Mutations in a minibinder against a cyanobacterial HigB family toxin

The target is a type II toxin-antitoxin system HigB family toxin from Cyanophyceae.

Target sequence: MELIGQYQLRKDAAKYGDTHRTIEAWMRVVEEAEWSNITQVRKTYPSADYVKGRTVFNIKGNSYRLITVIDYSLQIIVYETFLTHAEYDKYQF

Starting binder sequence: MSEKNEELFREFIDKAMEYANRVSEEQLEAYRKIVKFFLEFFYIYPDADYDAFLAFVELFDEIVKSGDYENALDKLEEKREELLQ

Here is the predicted structure of the unmutated complex.
Amino acid sequence: MELIGQYQLRKDAAKYGDTHRTIEAWMRVVEEAEWSNITQVRKTYPSADYVKGRTVFNIKGNSYRLITVIDYSLQIIVYETFLTHAEYDKYQF
Amino acid sequence: MSEKNEELFREFIDKAMEYANRVSEEQLEAYRKIVKFFLEFFYIYPDADYDAFLAFVELFDEIVKSGDYENALDKLEEKREELLQ
Repeated sequence: MELIGQYQLRKDAAKYGDTHRTIEAWMRVVEEAEWSNITQVRKTYPSADYVKGRTVFNIKGNSYRLITVIDYSLQIIVYETFLTHAEYDKYQF
Repeated sequence: MSEKNEELFREFIDKAMEYANRVSEEQLEAYRKIVKFFLEFFYIYPDADYDAFLAFVELFDEIVKSGDYENALDKLEEKREELLQ
């Protein structure tokens, strides 16, 4: 899929000292993936969740949430925001 | 990015993804590149004036209404070159 917002994702995640390798691995998986639905996403990332039009990935276990928008027909995934667990608990979709 | 700009960005994402379902298979690649161009603009200029973002979204709306995505893509690449000068 084509990932939009890679630079901003790296910048936002870099605020936290423990995310670099996980984010780079996630980016590679996404760029090589040809997901057609949330079920296929969950085969790769079993904890991925779909909430109000957003696809949410867990990063570093439960430490962070990576919020995206996916269009399967366009094969595009858009980075929206990167949150700590605490920020996600308060996040309004 | 300001709160107003963030709201406009989120609304743009939702609109662009919805319209993708109405694009012909023949034009889908050109449409995808147009969506990418507009999304990248929001990331390049996150602190741009709200009226500038609104004008940019209105340009996207005009492109969608025209249905002439290949000509629109050519014009957008020319505009990208102007921004880099």

All structures and effects on binding are computed, not measured, and reflect how a structure prediction model judges each interface.

The first candidate carries Leu28→Gly in the binder's second helix, where the leucine rests against target Leu74. The mutation is predicted to render the binder less potent, and the starting design is kept. No reliable binding arrangement emerges. Glycine probably costs both a nonpolar contact and some helix stability.

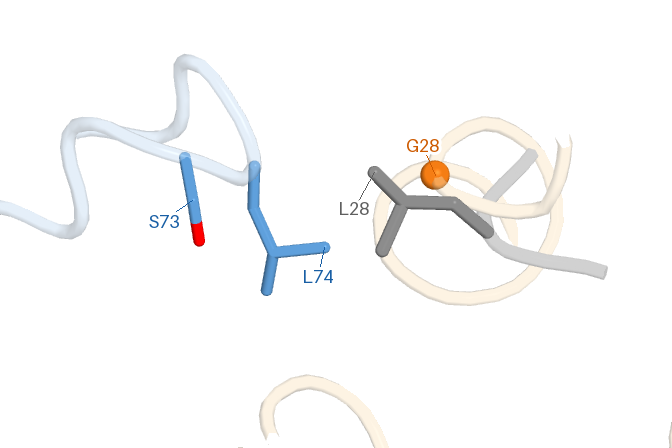
Leu28→Gly overlaid on the earlier design's pose near target Ser73 and Leu74, with the old side chain gray, the new one orange and target residues blue. Throughout, dashed lines are the polar contacts of just the one model drawn; the text goes by what most predictions agree on, which may be fewer bonds.

Ala20→Ser changes a first-helix residue that also touches target Leu74. Judged against the starting design, the predicted effect on binding is an improvement, and this candidate becomes the best design so far. Ser20 keeps the contact and adds a hydrogen bond to target Asp71. The hydroxyl seems to give that carboxylate a partner while taking up little extra room.

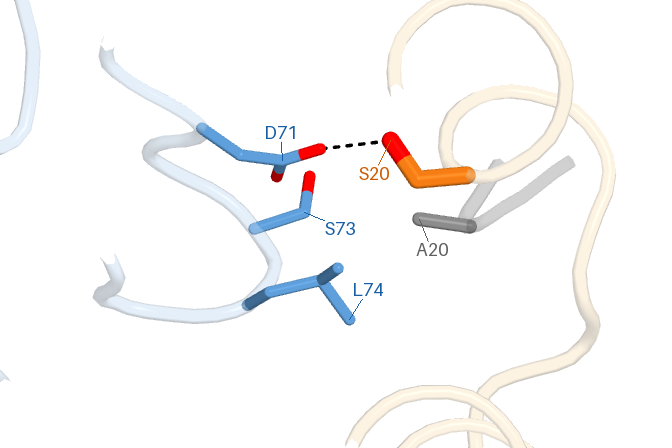
Ala20→Ser beside target Asp71, Ser73 and Leu74.

Tyr43→Thr replaces a second-helix residue that lies against target Gly5, Gln8 and Tyr79 and hydrogen-bonds to the backbone of Tyr79. With this mutation, the complex is expected to be less stable, so the tyrosine stays. The model cannot place the variant with confidence. Threonine is probably too short to reach the same surface, and its branched side chain is less suited to a helix.

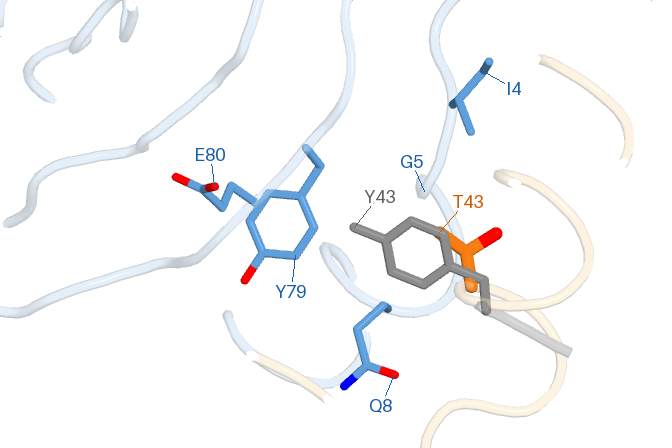
Tyr43→Thr with target Ile4, Gly5, Gln8, Tyr79 and Glu80.

Arg32→Asn alters a second-helix residue that forms a salt bridge with target Glu2, touches Leu74 and Ile76, and hydrogen-bonds to the Leu74 backbone. The variant is expected to fall far short of the best design so far and is set aside. Its position on the target is uncertain. Asparagine offers neither the positive charge nor the reach that this site appears to need.

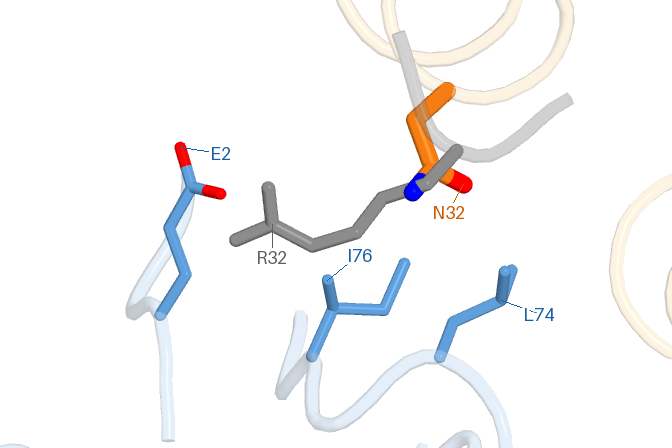
Arg32→Asn with target Glu2, Leu74 and Ile76.

Leu39→Gln falls in the second helix, where the leucine sits against target Ile4 and Val78. It renders the binder less potent in the prediction and is not retained. No dependable model of the complex results. A polar amide is presumably a poor partner for two hydrophobic side chains, which cannot replace the hydrogen bonds it makes with water.

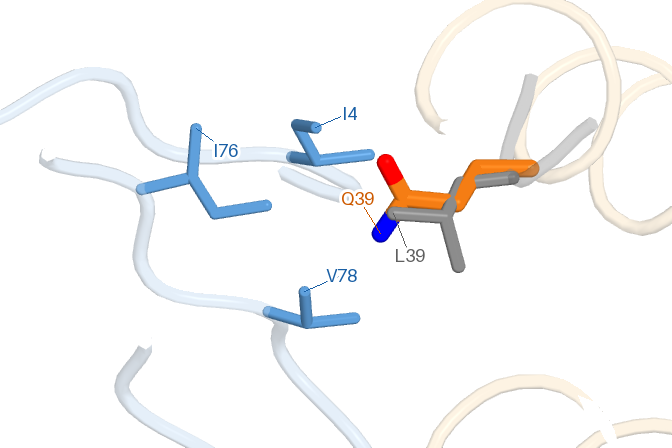
Leu39→Gln overlaid on the earlier design's pose near target Ile4, Ile76 and Val78.

Glu29→Leu/Tyr43→Leu combines two second-helix mutations. Glu29 has no consistent contact with the target, whereas Tyr43 meets target Gly5, Gln8 and Tyr79. The computed effect is a reduction in binding, and neither mutation is kept. The binding mode is unresolved. Losing the tyrosine's ring and backbone hydrogen bond may contribute, but this cannot be separated from the change at binder position 29.

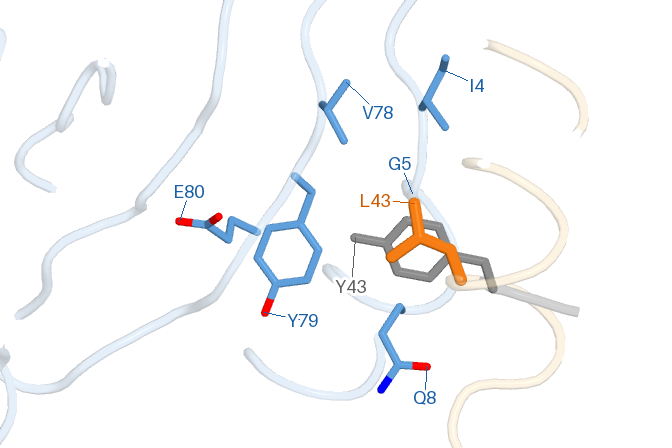
Tyr43→Leu with target Ile4, Gly5, Gln8, Val78, Tyr79 and Glu80.

Lys36→Gly changes a second-helix residue that lies along target Glu2 and Ile4 and forms a salt bridge with the glutamate. If the binder acquires it, the complex is predicted to be much less stable, so Lys36 remains. The variant finds no well-defined placement. The likely costs are a lost charge pair, lost nonpolar contact and a more flexible helix.

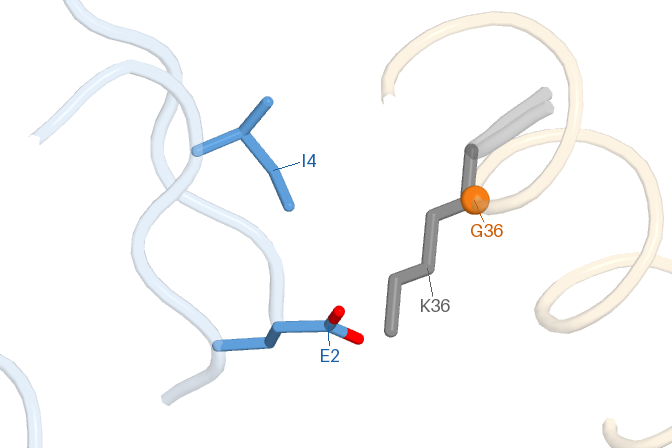
Lys36→Gly with target Glu2 and Ile4.

Met17→Val/Leu28→Lys/Arg32→Lys spans both helices. In the first, Met17 touches target Val69, Asp71 and Ile76. In the second, Leu28 meets target Leu74, and Arg32 engages target Glu2, Leu74 and Ile76. The variant is expected to surpass the best design so far by a wide margin, and all three mutations are carried forward.

Val17 touches only target Asp71. Lys28 keeps the contact with target Leu74 and adds a hydrogen bond to Ser73, while Lys32 preserves the target Glu2 salt bridge and Ile76 contact but leaves Leu74. Elsewhere, binder Phe9 reaches target Glu80, binder Ile13 reaches target Val78, and binder Tyr43 hydrogen-bonds to the target Ile4 backbone. These gains suggest that the helices settle more closely, although no single mutation can be credited.

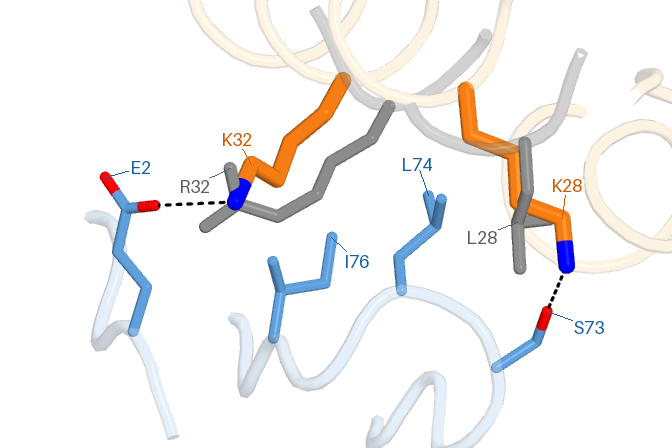
Arg32→Lys/Leu28→Lys with target Glu2, Ser73, Leu74 and Ile76.

Ile13→Gln replaces a first-helix residue lying on target Val69 and Val78. The binder is predicted to be neither more nor less potent, and the isoleucine is kept. Gln13 touches both valines and adds a hydrogen bond to target Glu80, and binder Lys32 gains one to the target Leu74 backbone. However, binder Phe9, Lys32 and Lys36 lose contact with target Glu80, Ile76 and Ile4, respectively. The gains and losses appear to cancel.

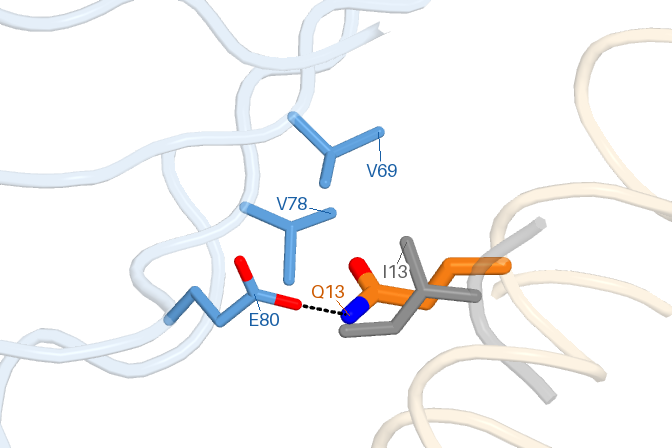
Ile13→Gln with target Val69, Val78 and Glu80.

Ser20→Tyr changes the binder residue that hydrogen-bonds to target Asp71 and touches Leu74. Relative to the best design so far, the modelled effect is a large reduction in binding, and serine stays. The variant cannot be positioned reliably. Since alanine and serine both fit here, the aromatic ring is probably too bulky for the space beside this target loop.

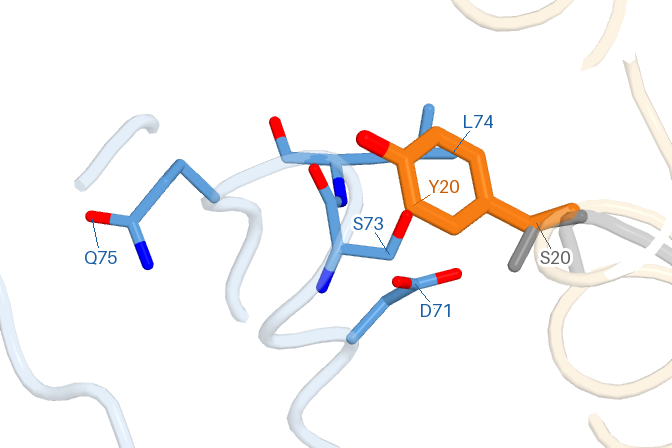
Ser20→Tyr overlaid on the earlier design's pose near target Asp71, Ser73, Leu74 and Gln75.

Arg10→Gln/Tyr31→Lys/Tyr43→Ala alters three contact residues. Arg10, in the first helix, touches target Glu80, and Tyr31, in the second, touches target Leu74. Tyr43 covers target Ile4, Gly5 and Gln8 and hydrogen-bonds to the backbones of Ile4 and Tyr79. With these mutations the complex is expected to be far less stable, and none is adopted. No convincing arrangement is found. Removing two aromatic rings and a positive charge near a glutamate may weaken several sites at once, but the individual shares are unknown.

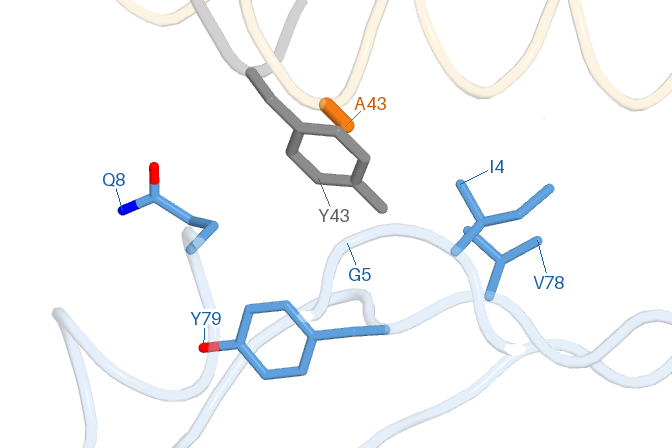
Tyr43→Ala with target Ile4, Gly5, Gln8, Val78 and Tyr79.

Lys36→Arg/Tyr43→Arg changes the binder lysine that meets target Glu2 and Ile4, together with the tyrosine that meets target Ile4, Gly5, Gln8 and Tyr79. The variant is expected to fall short of the best design so far and is dropped. Arg36 reproduces the lysine's contacts, salt bridge included. Arg43 touches target Gln8 and Tyr79 and hydrogen-bonds to the backbones of Tyr79 and Glu80, but leaves Ile4 and Gly5. That departure is a plausible cause, though neither mutation is tested alone.

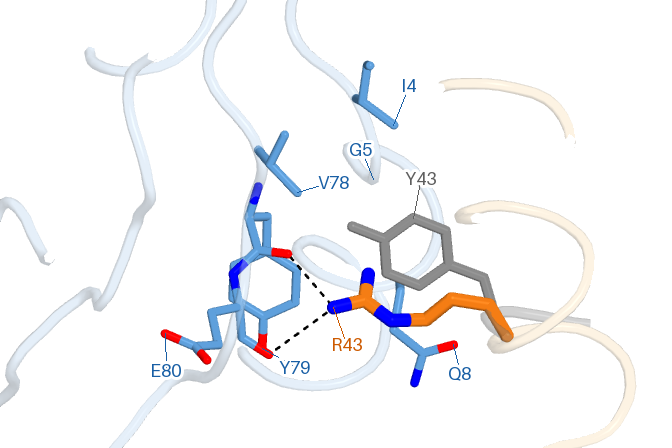
Tyr43→Arg with target Ile4, Gly5, Gln8, Val78, Tyr79 and Glu80.

In Asp14→Ser/Val17→Thr/Tyr31→His, the original first-helix aspartate forms a salt bridge with target Arg54, the valine touches target Asp71, and the tyrosine touches target Leu74. The combination is predicted to render the binder much less potent and is not kept. Ser14 only grazes target Arg54, Thr17 scarcely reaches Val69 and Asp71, and His31 still meets Leu74. Binder Ser20 gains a backbone hydrogen bond with target Ser73, but binder Ile13 loses target Val78 and binder Tyr43 loses its bond to target Ile4. Binder Arg10 also comes up against target Arg54, so trading a salt bridge for a pair of like charges may explain part of the loss.

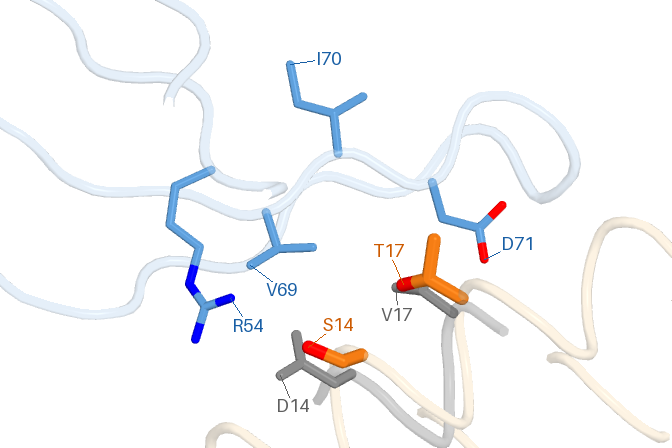
Val17→Thr/Asp14→Ser with target Arg54, Val69, Ile70 and Asp71.

Val17→Tyr/Asn21→Asp changes two first-helix residues, a valine touching target Asp71 and an asparagine just brushing target Ser73. The predicted effect is a reduction in binding, leaving the best design so far unchanged. Tyr17 spreads over target Val69, Ile70 and Asp71, while Asp21 stays at the margin. Binder Lys32 and Tyr43 gain contacts with target Leu74 and Tyr79, but Tyr43 loses its hydrogen bond to target Ile4. Binder Phe9 leaves target Glu80, and binder Arg10 nears target Arg54. The larger ring may shift the helix enough to outweigh its added contact.

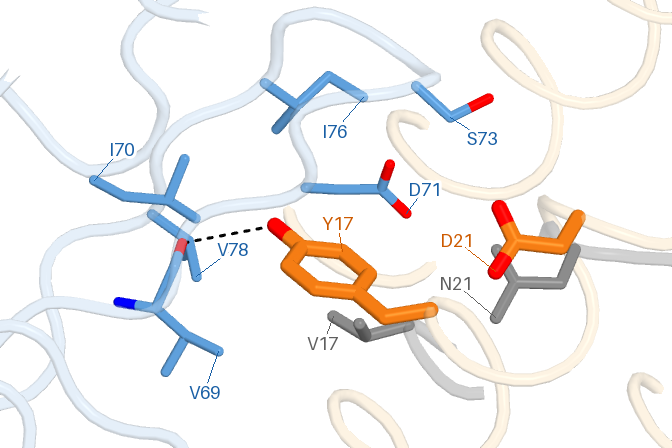
Val17→Tyr/Asn21→Asp with target Val69, Ile70, Asp71, Ser73, Ile76 and Val78.

Leu39→Tyr replaces the binder leucine on target Ile4 and Val78. Assuming this mutation, the modelled complex is less stable, so leucine is retained. Tyr39 keeps both contacts, extends to target Gly5, Gln8 and Tyr79, and hydrogen-bonds to the Tyr79 backbone. Yet binder Lys36 loses its salt bridge with target Glu2, binder Glu29 approaches that like charge, and binder Lys28 loses its bond to target Ser73. The ring seems to gain local contact by displacing the rest of the second helix.

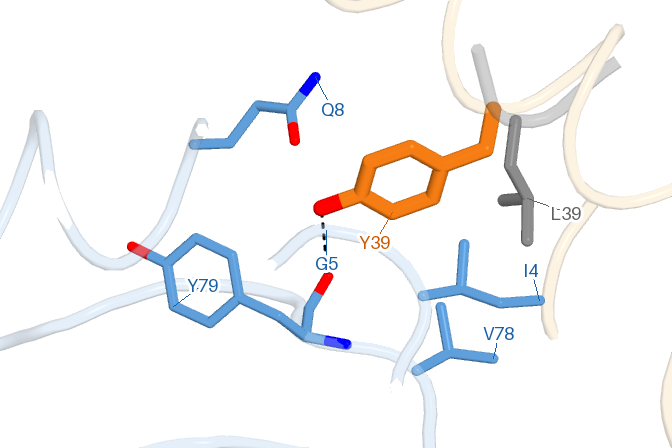
Leu39→Tyr with target Ile4, Gly5, Gln8, Val78 and Tyr79.

Asn21→Asp/Glu40→Asn involves two peripheral binder residues. Asn21 makes only glancing contact with target Ser73, and Glu40, in the second helix, has no lasting partner on the target. The variant is expected to surpass the best design so far, and both mutations are carried forward. Asp21 remains marginal and Asn40 still makes no regular contact, so the contacts do not explain the gain. The result does suggest that Tyr17 was the costly change in the earlier pairing with Asp21.

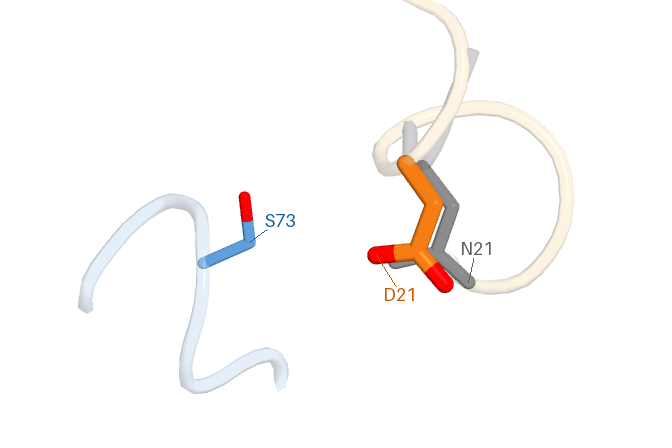
Asn21→Asp beside target Ser73.

Ile13→Thr/Tyr43→Leu changes the binder isoleucine on target Val69 and Val78 and the tyrosine that engages target Ile4, Gly5, Gln8 and Tyr79. The binder is predicted to be about as potent as before, and the pair is not adopted. Thr13 keeps target Val69, loses Val78 and hydrogen-bonds to Arg54, while Leu43 touches only target Ile4. Binder Lys32 moves from target Ile76 to Leu74, bonding to its backbone, and binder Arg10 nears target Arg54. The new hydrogen bonds may offset the losses. Tyrosine at position 43 thus appears replaceable in this setting, although leucine there accompanied weaker predicted binding in an earlier one.

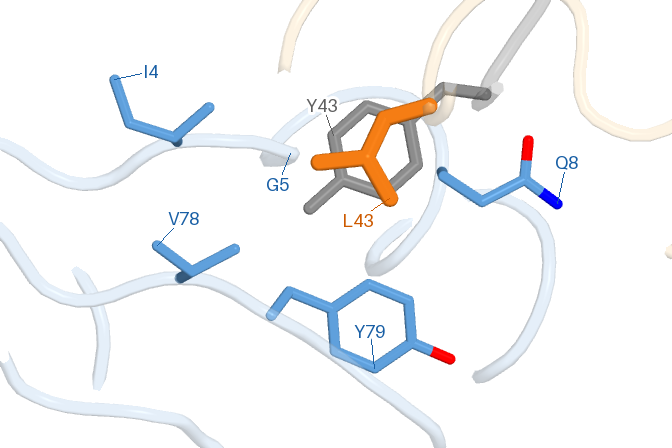
Tyr43→Leu with target Ile4, Gly5, Gln8, Val78 and Tyr79.

Glu6→Phe lies early in the first helix, where the glutamate has no persistent contact with the target. The computed effect on binding is an improvement, and the mutation is kept. Phe6 lies against target Glu80, Thr81 and Tyr91. Binder Arg10 gains a hydrogen bond to the target Gln92 backbone, although it also sits near the like-charged Arg54. The ring probably extends the interface onto unused surface, and removing a negative charge near target Glu80 may help as well.

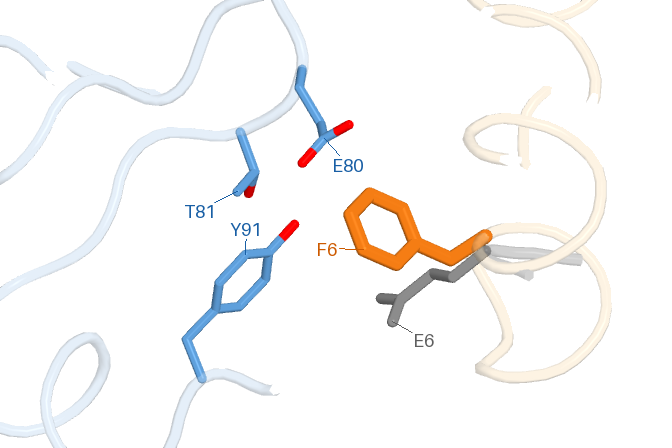
Glu6→Phe with target Glu80, Thr81 and Tyr91.

This candidate is the best design overall and carries Glu6→Phe/Met17→Val/Ala20→Ser/Asn21→Asp/Leu28→Lys/Arg32→Lys/Glu40→Asn. Its interface is modelled with confidence, and it is predicted to bind far better than the starting design.

Final binder sequence: MSEKNFELFREFIDKAVEYSDRVSEEQKEAYKKIVKFFLNFFYIYPDADYDAFLAFVELFDEIVKSGDYENALDKLEEKREELLQ

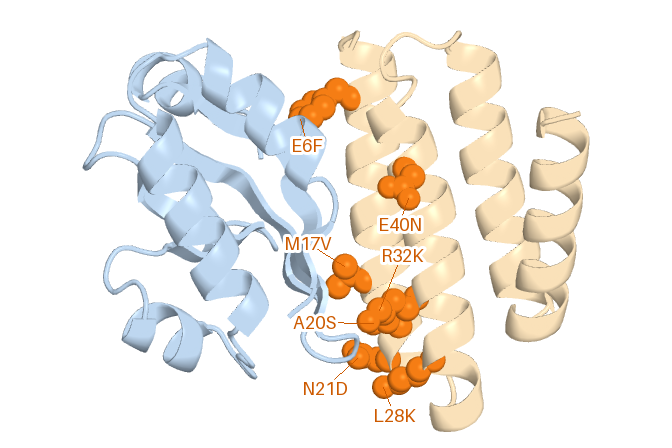
The final complex, with the target pale blue, the binder pale orange and the side chains that differ from the start shown as orange spheres.

Against this target, the predictions favor two helices that cover the hydrophobic strand residues and pair with the charges around them. On the binder's second helix, they favor long, positively charged side chains at 32 and 36 facing target Glu2, and leucine at 39 on target Ile4 and Val78. Position 28 does best with a side chain that reaches target Leu74, such as a lysine that also bonds to Ser73, and Tyr31 touches the same leucine. Tyrosine at 43, which bonds to the target backbone, is the best-supported choice, though leucine is tolerated in one combination.

On the binder's first helix, the predictions favor an aromatic ring at 6 against target Glu80, Thr81 and Tyr91, and a small hydroxyl-bearing residue at 20 beside target Asp71. Compact Val17, Arg10 near target Glu80 and the Asp14 salt bridge to target Arg54 belong to the best design, but these positions are varied only in combinations. Position 13 accepts a polar residue that finds a hydrogen bond. The changes to avoid are glycine at 28 or 36, a short neutral residue at 32, glutamine at 39, and tyrosine at 20, 39 and probably 17. Extra local contacts bring no predicted benefit when they come at the cost of salt bridges and hydrogen bonds elsewhere.